Interviewer: The target is a putative bacterial general stress protein 26, with this sequence: MCGLAHSPDMSDNKNAGQSSDSQGNGAPQMSRDEAVKTVAGLVKGIKFAMLVSVNDAGHIHSRPMTTQETEFDGDIWFIGAKDSEVVHDVRSRPQVNVSYADTGSNNYVSVHGTAELIEDRAKLDELWSDMYNMYFEGGKEDPNVQLIKINAEGAEYWESGGKVRTLFAFAKNLIPGQRADASELGKNDTVNL

The starting minibinder is: SPKKFRYLVMVKDRATGIMTMAMLNTENLVSKDGKIAVEYEPLGDKIYVEVSFQGEVVLAGTAKFDKNKVAFLFVSEEKYKVFIFVEELPN

This is the structural model for those sequences.
Amino acid sequence: MCGLAHSPDMSDNKNAGQSSDSQGNGAPQMSRDEAVKTVAGLVKGIKFAMLVSVNDAGHIHSRPMTTQETEFDGDIWFIGAKDSEVVHDVRSRPQVNVSYADTGSNNYVSVHGTAELIEDRAKLDELWSDMYNMYFEGGKEDPNVQLIKINAEGAEYWESGGKVRTLFAFAKNLIPGQRADASELGKNDTVNL
Amino acid sequence: SPKKFRYLVMVKDRATGIMTMAMLNTENLVSKDGKIAVEYEPLGDKIYVEVSFQGEVVLAGTAKFDKNKVAFLFVSEEKYKVFIFVEELPN
């Protein structure tokens, strides 16, 4: 369930005035490396994500995209069509969201960032799998193939050891850099990537 | 206990470009709309699968599970492209 994750992002300052764990006087903060590993673990095995873009009319649109088989390392990679709406959208409006949902595990991740259209044969070869042959008649040599790189800038996530009692963790999901430690309830946290 | 599996099936009609997809499992081998059905037989480290689309078998074959307990088959024929992803679930 994903209805309680209203983040007061307007106050999205990163822990200004809170000390690191080396000084021992503030709430623990999640490092970028820890945030990356947390997101990587949550999205592993999720085969589709919704890529959210803004079209020429100013509407927020989304569509499922096949996820990469490689581990998330701070960047999200999609293979799309050059003539697709999303490629058109991100060329002039590169701010995007990537949303993952696994209802079986009750894990959800929302990643915001900036899209970049990439031409890189070696990277395409690394990312390519037979699943993409469903979309491209020419395979990875199809001239309509377009790499889309999402430079992840931050994420929110909802994680649960079960599908119940997320209500008791509600008040803690709005603290930036908080410990991801709501284990008796579903976890909800905002991380800066 | 018997092995359990999860399936992702994709069927593309090459004439129309329409993609039909289903997520299925051992307990639910027919898509909600009735268009996609899976038959399977585990064979040790391999699995035999058949995919039917609108009553026609459009993919059949044996795939080997990798170290992550995942197997894939893909066929590209004149009428359909078909992909099936199979995941063996823990007991």
């Amino acid at each position: 369930m994903c209805g309680l994750a209203h983040s007061p992002d307007m106050s999205d300052n990163k822990n200004a005035g809170q000390s690191s764990d080396s000084q021992g006087n503030g709430a623990p903060q999640m490092s970028r490396d820890e945030a990356v590993k947390t997101v990587a673990g949550l999205v592993k095995g999720i085969k589709f994500a919704m890529l959210v873009s803004v079209n020429d009319a100013g509407h927020i649109h989304s569509r499922p995209m096949t996820t990469q088989e490689t581990e998330f390392d701070g960047d999200i990679w999609f293979i799309g069509a050059k003539d697709s709406e999303v490629v058109h959208d991100v060329r002039s409006r590169p701010q995007v969201n990537v949303s993952y949902a696994d209802t079986g595990s009750n894990n959800y991740v929302s990643v915001h960032g900036t899209a970049e259209l990439i031409e890189d044969r070696a990277k395409l070869d690394e990312l390519w799998s037979d699943m993409y042959n469903m979309y491209f008649e020419g395979g990875k040599e199809d001239p309509n193939v377009q790499l889309i790189k999402i430079n992840a800038e931050g994420a929110e996530y909802w994680e649960s050891g079960g599908k119940v009692r997320t209500l008791f963790a509600f008040a803690k999901n709005l603290i930036p850099g908080q410990r991801a430690d709501a284990s008796e309830l579903g976890k909800n946290d905002t991380v800066n990537l | 206990s018997p092995k359990k599996f999860r399936y992702l099936v994709m069927v593309k009609d090459r004439a129309t470009g329409i993609m039909t997809m289903a997520m299925l499992n051992t307990e639910n081998l027919v898509s909600k709309d009735g268009k996609i059905a899976v038959e399977y037989e585990p064979l040790g480290d391999k699995i035999y699968v058949e995919v039917s689309f609108q009553g026609e078998v459009v993919l059949a074959g044996t795939a080997k599970f990798d170290k992550n307990k995942v197997a894939f088959l893909f066929v590209s024929e004149e009428k359909y492209k078909v992909f099936i992803f199979v995941e063996e679930l823990p007991n």

Designer: Every structure here, and every verdict on whether a change helps, harms or preserves binding, is computed rather than measured.

Interviewer: The first step is K12D. Binder K12, on strand 1, rests against target M134 and hydrogen-bonds to its backbone. What is the predicted consequence for binding?

Designer: Decline. The variant has no reliable pose, so its contacts are unknown. Aspartate probably cannot replace lysine's reach or hydrogen bond, and it brings negative charge toward target E137.

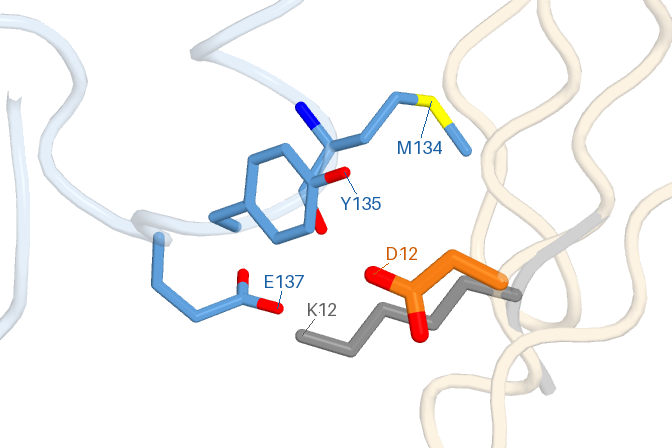
K12D on the earlier pose, with the old side chain gray, the new one orange and target M134, Y135 and E137 blue. These views use one predicted model apiece and draw its polar contacts as dashes; the text counts only contacts that most of the models share.

Interviewer: Would K12V, at the same lysine, count as an affinity-maturing change?

Designer: No, it is predicted to erode affinity, again without a dependable pose. Valine is uncharged, so repulsion cannot explain both results. Losing the long, positive side chain is the likelier common cause, and K12 stays.

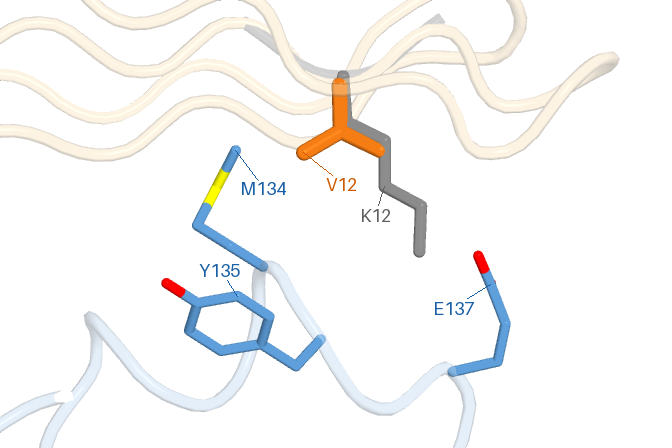
K12V on the earlier pose, beside target M134, Y135 and E137.

Interviewer: Binder F83, on strand 7, lies against target M131 and M134. What's the binding outcome of F83V?

Designer: A predicted reduction, with the binder's placement uncertain. Flexible methionines fit well around an aromatic ring, and valine is probably too small to fill that space.

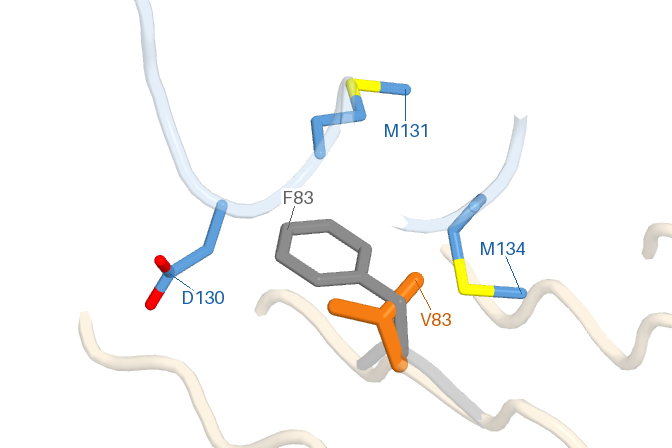
F83V on the earlier pose, near target D130, M131 and M134.

Interviewer: On strand 1, binder L8 touches target F48, and binder M10 meets target M131, M134 and Y135. The binder's loop residue R14 forms a salt bridge with target E137. Is L8M with M10S and R14Y an upgrade?

Designer: No, a predicted downgrade, and no trustworthy pose emerges. Serine offers little hydrophobic surface and tyrosine cannot keep a salt bridge, but the three effects cannot be separated. The starting design remains the best so far.

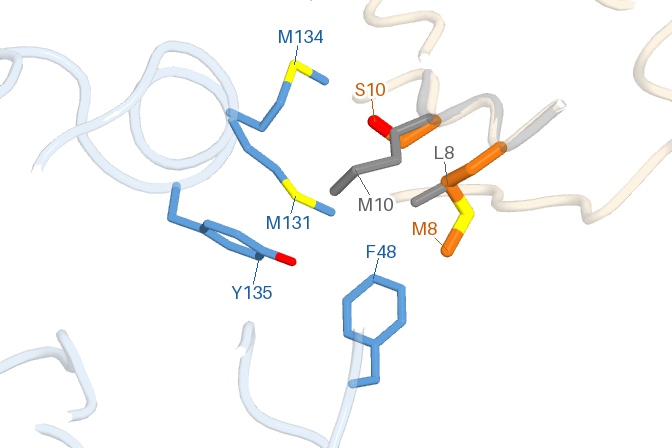
L8M and M10S on the earlier pose, with target F48, M131, M134 and Y135.

Interviewer: Binder F72, on strand 6, has no consistent contact with the target. Does binding get worse or better with F72Q?

Designer: Far better, the prediction says, and this becomes the best design so far. Glutamine only grazes target E69, while binder K12 loses its hydrogen bond to the target's M134 backbone. Those contacts don't explain so large a gain. Perhaps a flexible polar group suits this acidic neighbourhood better than a bulky ring.

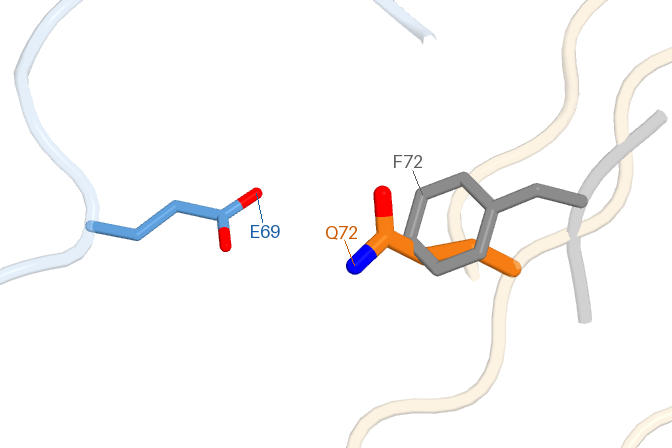
F72Q beside target E69.

Interviewer: In that design, binder F74 on strand 6 sits against target D130, N133 and M134. Does F74Y strengthen or weaken the complex?

Designer: It is predicted to do neither. Tyrosine touches the same residues, suggesting that the ring does the work and the hydroxyl is simply tolerated. The best design so far keeps F74.

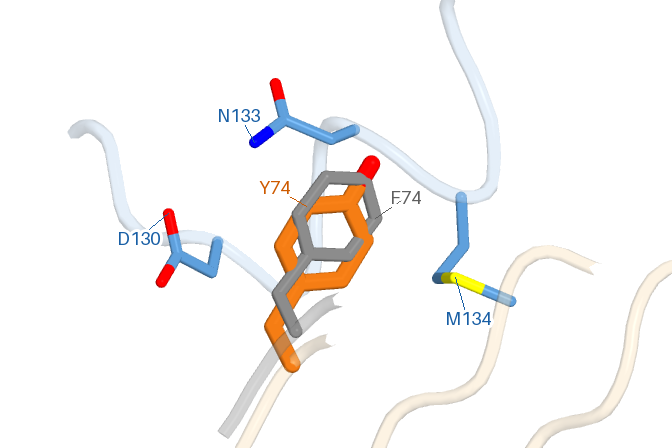
F74Y with target D130, N133 and M134.

Interviewer: Q72Y replaces the binder glutamine that brushes target E69. How would you sum up the predicted effect on binding?

Designer: A steep decline. Tyrosine leans on target D130 and hydrogen-bonds to it, and binder K12 regains its bond to the target's M134 backbone, so added contacts need not mean a better design. Both aromatics at position 72 fare much worse than glutamine, which suggests that a ring there disturbs how the binder seats. Q72 stays.

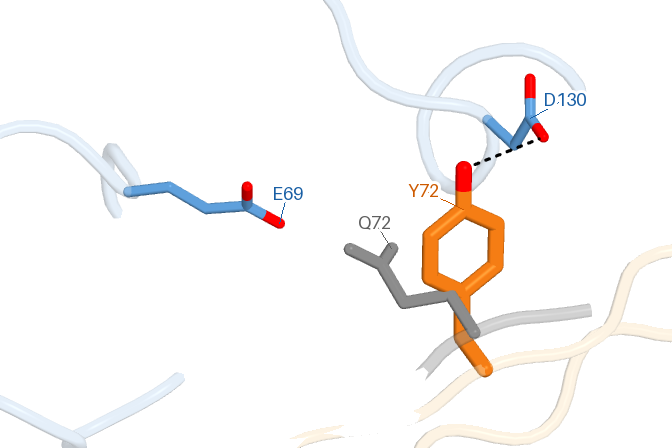
Q72Y with target E69 and D130.

Interviewer: Next come N28D, F74R and K81E together. Binder N28 is in a loop with no regular target contact, and binder F74 covers target D130, N133 and M134. Binder K81, on strand 7, bonds to the target's N133 backbone, lies along its M134 and pairs with its E137. Does this set mature affinity?

Designer: No, predicted affinity erodes sharply, and the binder cannot be placed reliably. Glutamate may repel target E137, and arginine gives up the aromatic ring, though no single change can be blamed.

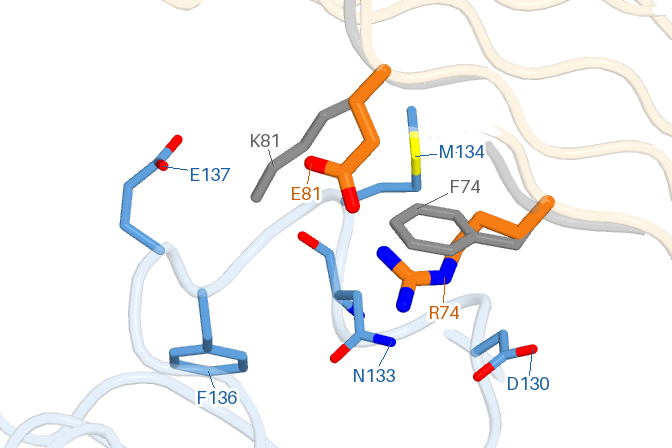
F74R and K81E on the earlier pose, near target D130, N133, M134 and E137.

Interviewer: Binder F83 now contacts target D130, M131 and M134. What does F83M do to binding?

Designer: It brings a predicted reduction. Methionine still reaches target D130 and M134, but both it and binder L8 lose target M131. Binder L8 picks up target K47, and binder K12 again touches target M134 and bonds to its backbone. Those gains apparently don't make up for the ring's broader coverage.

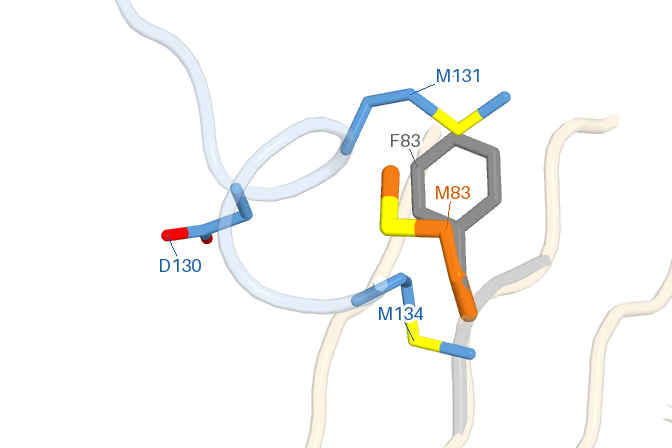
F83M near target M131 and M134, with the old binder laid onto the new pose.

Interviewer: Binder R6, on strand 1, hydrogen-bonds to the backbone of target G45, while binder F74 and K81 both meet target N133 and M134. Is R6Q with F74H and K81M an upgrade?

Designer: No, a large predicted downgrade. Glutamine only skims target K47, histidine makes no lasting contact, and methionine keeps just target M134. Binder K12 also loses the salt bridge it has with target E137 in the best design so far, although binder E87 gains one with target K47. The combined loss of polar anchors and ring packing is a plausible cause.

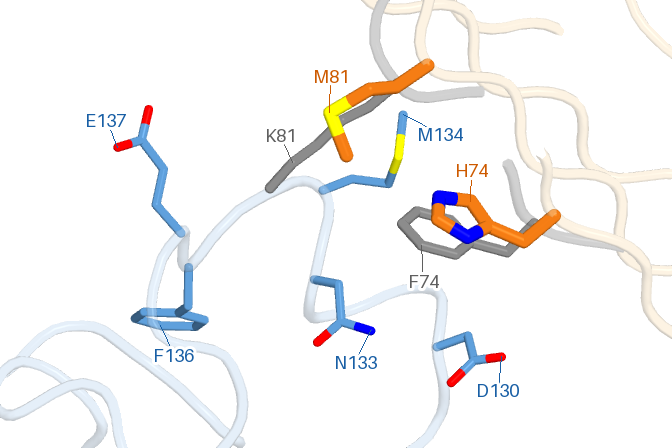
K81M and F74H with target D130, N133, M134 and E137.

Interviewer: Binder F85, on strand 7, rests on target K47. Is binding worse or better with F85D?

Designer: Better, by the prediction, and D85 joins Q72 in the best design so far. Aspartate forms a salt bridge with target K47, and binder N68 settles against target K44. Pairing with the lysine's charge seems to outweigh the cost of sitting near the target's negative E69.

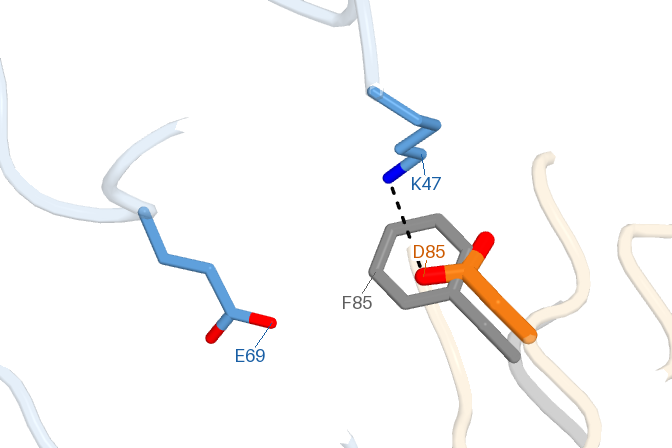
F85D with target K47 and E69.

Interviewer: Binder L8 now touches target K47, F48 and M131. Does L8W strengthen or weaken the complex?

Designer: It weakens the modelled complex. Tryptophan keeps target F48 and M131 but loses K47. Binder R6 also loses a salt bridge with target D102, and binder N68 leaves target K44. The larger ring may nudge this side of the interface apart, so L8 stays.

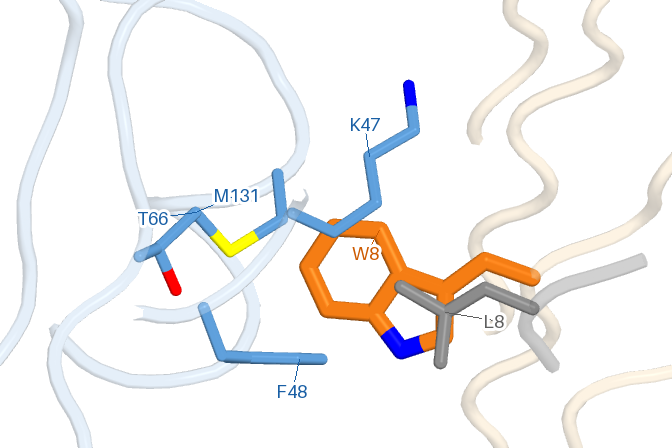
L8W among target K47, F48, T66 and M131.

Interviewer: F83G removes the binder ring that covers target D130, M131 and M134. Briefly, what is the expected consequence for binding?

Designer: A severe decline. Glycine hardly reaches target M131 and M134. Binder D85 now touches target M131, and binder D66 comes close to the like-charged target E69. As with valine and methionine, the likely problem is poorer filling of the space against the target's helix.

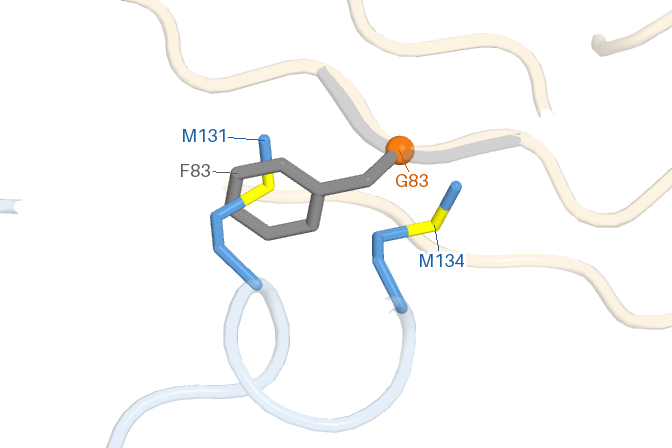
F83G near target M131 and M134, with the old binder laid onto the new pose.

Interviewer: Binder K12 pairs with target E137, and binder V82 just brushes target M134, next to that same F83 ring. Would K12R, V82L and F83D together mature affinity?

Designer: No, computed affinity falls a long way, with no credible pose. Putting a charge against the target's methionines and its acidic D130 is probably costly. That fits the other results at position 83, but K12R and V82L may contribute.

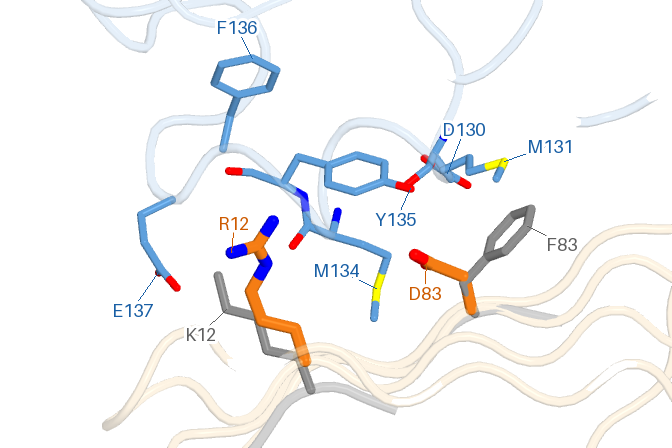
F83D and K12R on the earlier pose, near target D130, M131, M134 and E137.

Interviewer: The binder's loop residue D66 has no stable target contact, its F74 covers target D130, N133 and M134, and its E87, on strand 7, grazes target G45. What's the binding outcome of D66N, F74Y and E87D?

Designer: A predicted improvement, and all three carry forward. Aspartate forms a salt bridge with target K47, tyrosine keeps the ring's contacts, and asparagine still has no steady partner. Binder R6 also regains its bond to the target's G45 backbone. F74Y alone is neutral in an earlier design, so the new bridge or the removal of negative charge at position 66 may matter more, though neither is isolated.

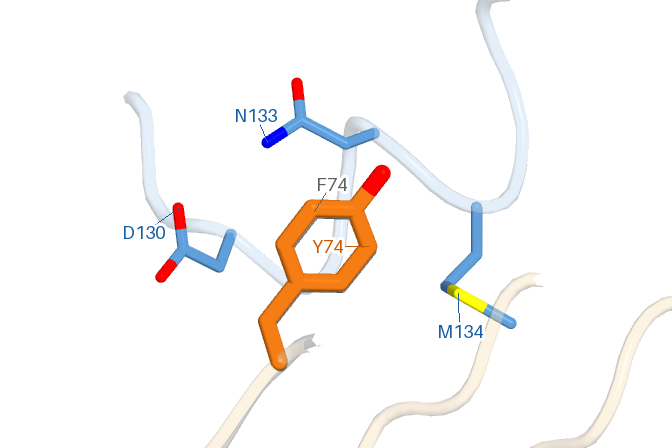
F74Y against target D130, N133 and M134.

Interviewer: Binder R6 holds that backbone bond, binder V11 lightly touches target M134, and binder F83 still covers target D130, M131 and M134. Is R6N with V11Y and F83M an upgrade?

Designer: No, a major downgrade in the prediction, with no pose firm enough to read. F83M is already unfavorable alone. Asparagine may also be too short to reach target G45, and the tyrosine's part is unclear.

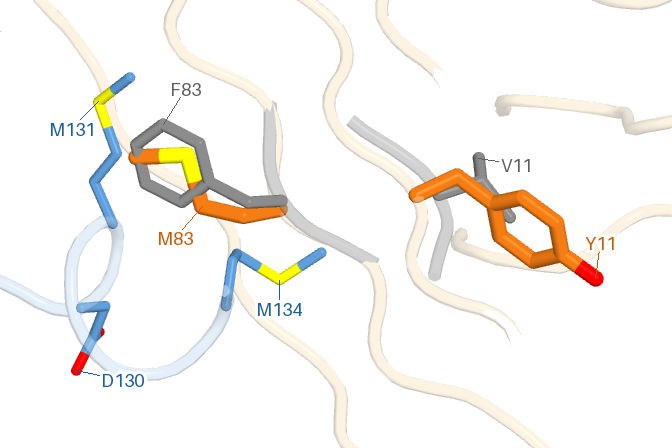
F83M and V11Y on the earlier pose, near target D130, M131 and M134.

Interviewer: R6V, K12H and K81I replace the binder arginine at target G45 and both binder lysines paired with target E137. Does binding get worse or better?

Designer: It is expected to get far worse, and the binder's position is unresolved. Valine and isoleucine side chains cannot hydrogen-bond, and histidine is mostly uncharged, so several polar anchors probably go at once. Their separate costs are unknown.

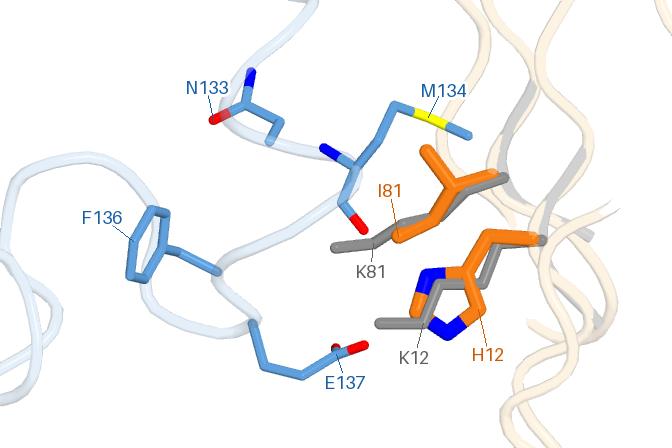
K81I and K12H on the earlier pose, near target N133, M134, F136 and E137.

Interviewer: Binder Y74 lies across target D130, N133 and M134. Does Y74H strengthen or weaken the complex?

Designer: It is predicted to weaken it. Histidine touches target D130 and hydrogen-bonds to it, but lets go of N133 and M134. The smaller, more polar ring seems unable to span the patch that phenylalanine and tyrosine both cover, so Y74 stays.

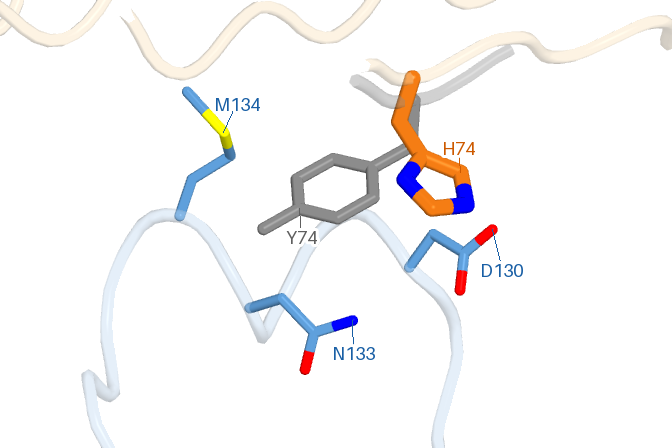
Y74H with target D130, N133 and M134.

Interviewer: Which design is best overall?

Designer: The one carrying D66N, F72Q, F74Y, F85D and E87D. It is predicted to bind far better than the start, and its interface is modelled with confidence. Its sequence is: SPKKFRYLVMVKDRATGIMTMAMLNTENLVSKDGKIAVEYEPLGDKIYVEVSFQGEVVLAGTAKFNKNKVAQLYVSEEKYKVFIDVDELPN

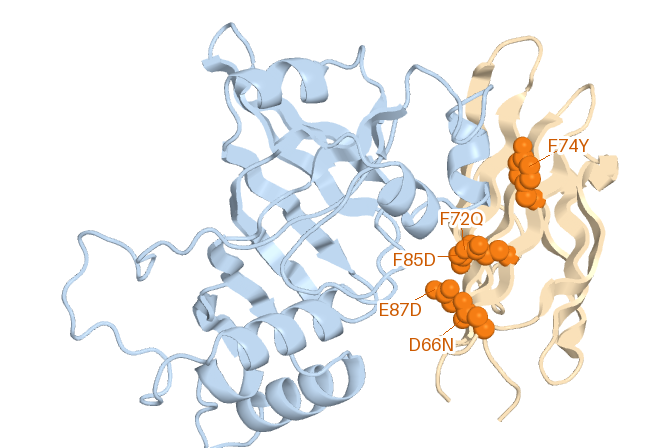
The whole final complex, with the target pale blue, the binder pale orange and the side chains that differ from the start as orange spheres.

Interviewer: What does this target want from a binder?

Designer: The predictions favor a hydrophobic sheet face over target F48, M131, M134 and Y135. On the binder, that means phenylalanine at 83, phenylalanine or tyrosine at 74, and leucine rather than tryptophan at 8. Binder M10, M19 and M21 complete the patch, though none is changed alone.

Around that patch, they favor matching charges. Binder K12, R14 and K81 pair with target E137, binder D85 and D87 pair with target K47, and binder R6 reaches the target's G45 backbone. Among these, only positions 12 and 85 have support from single changes. Binder position 72 does best with glutamine, which hydrogen-bonds to target E69 in the final model.

They disfavor an aromatic ring at binder position 72, smaller side chains at 83, histidine at 74, and stripping the positive charges that face target E137.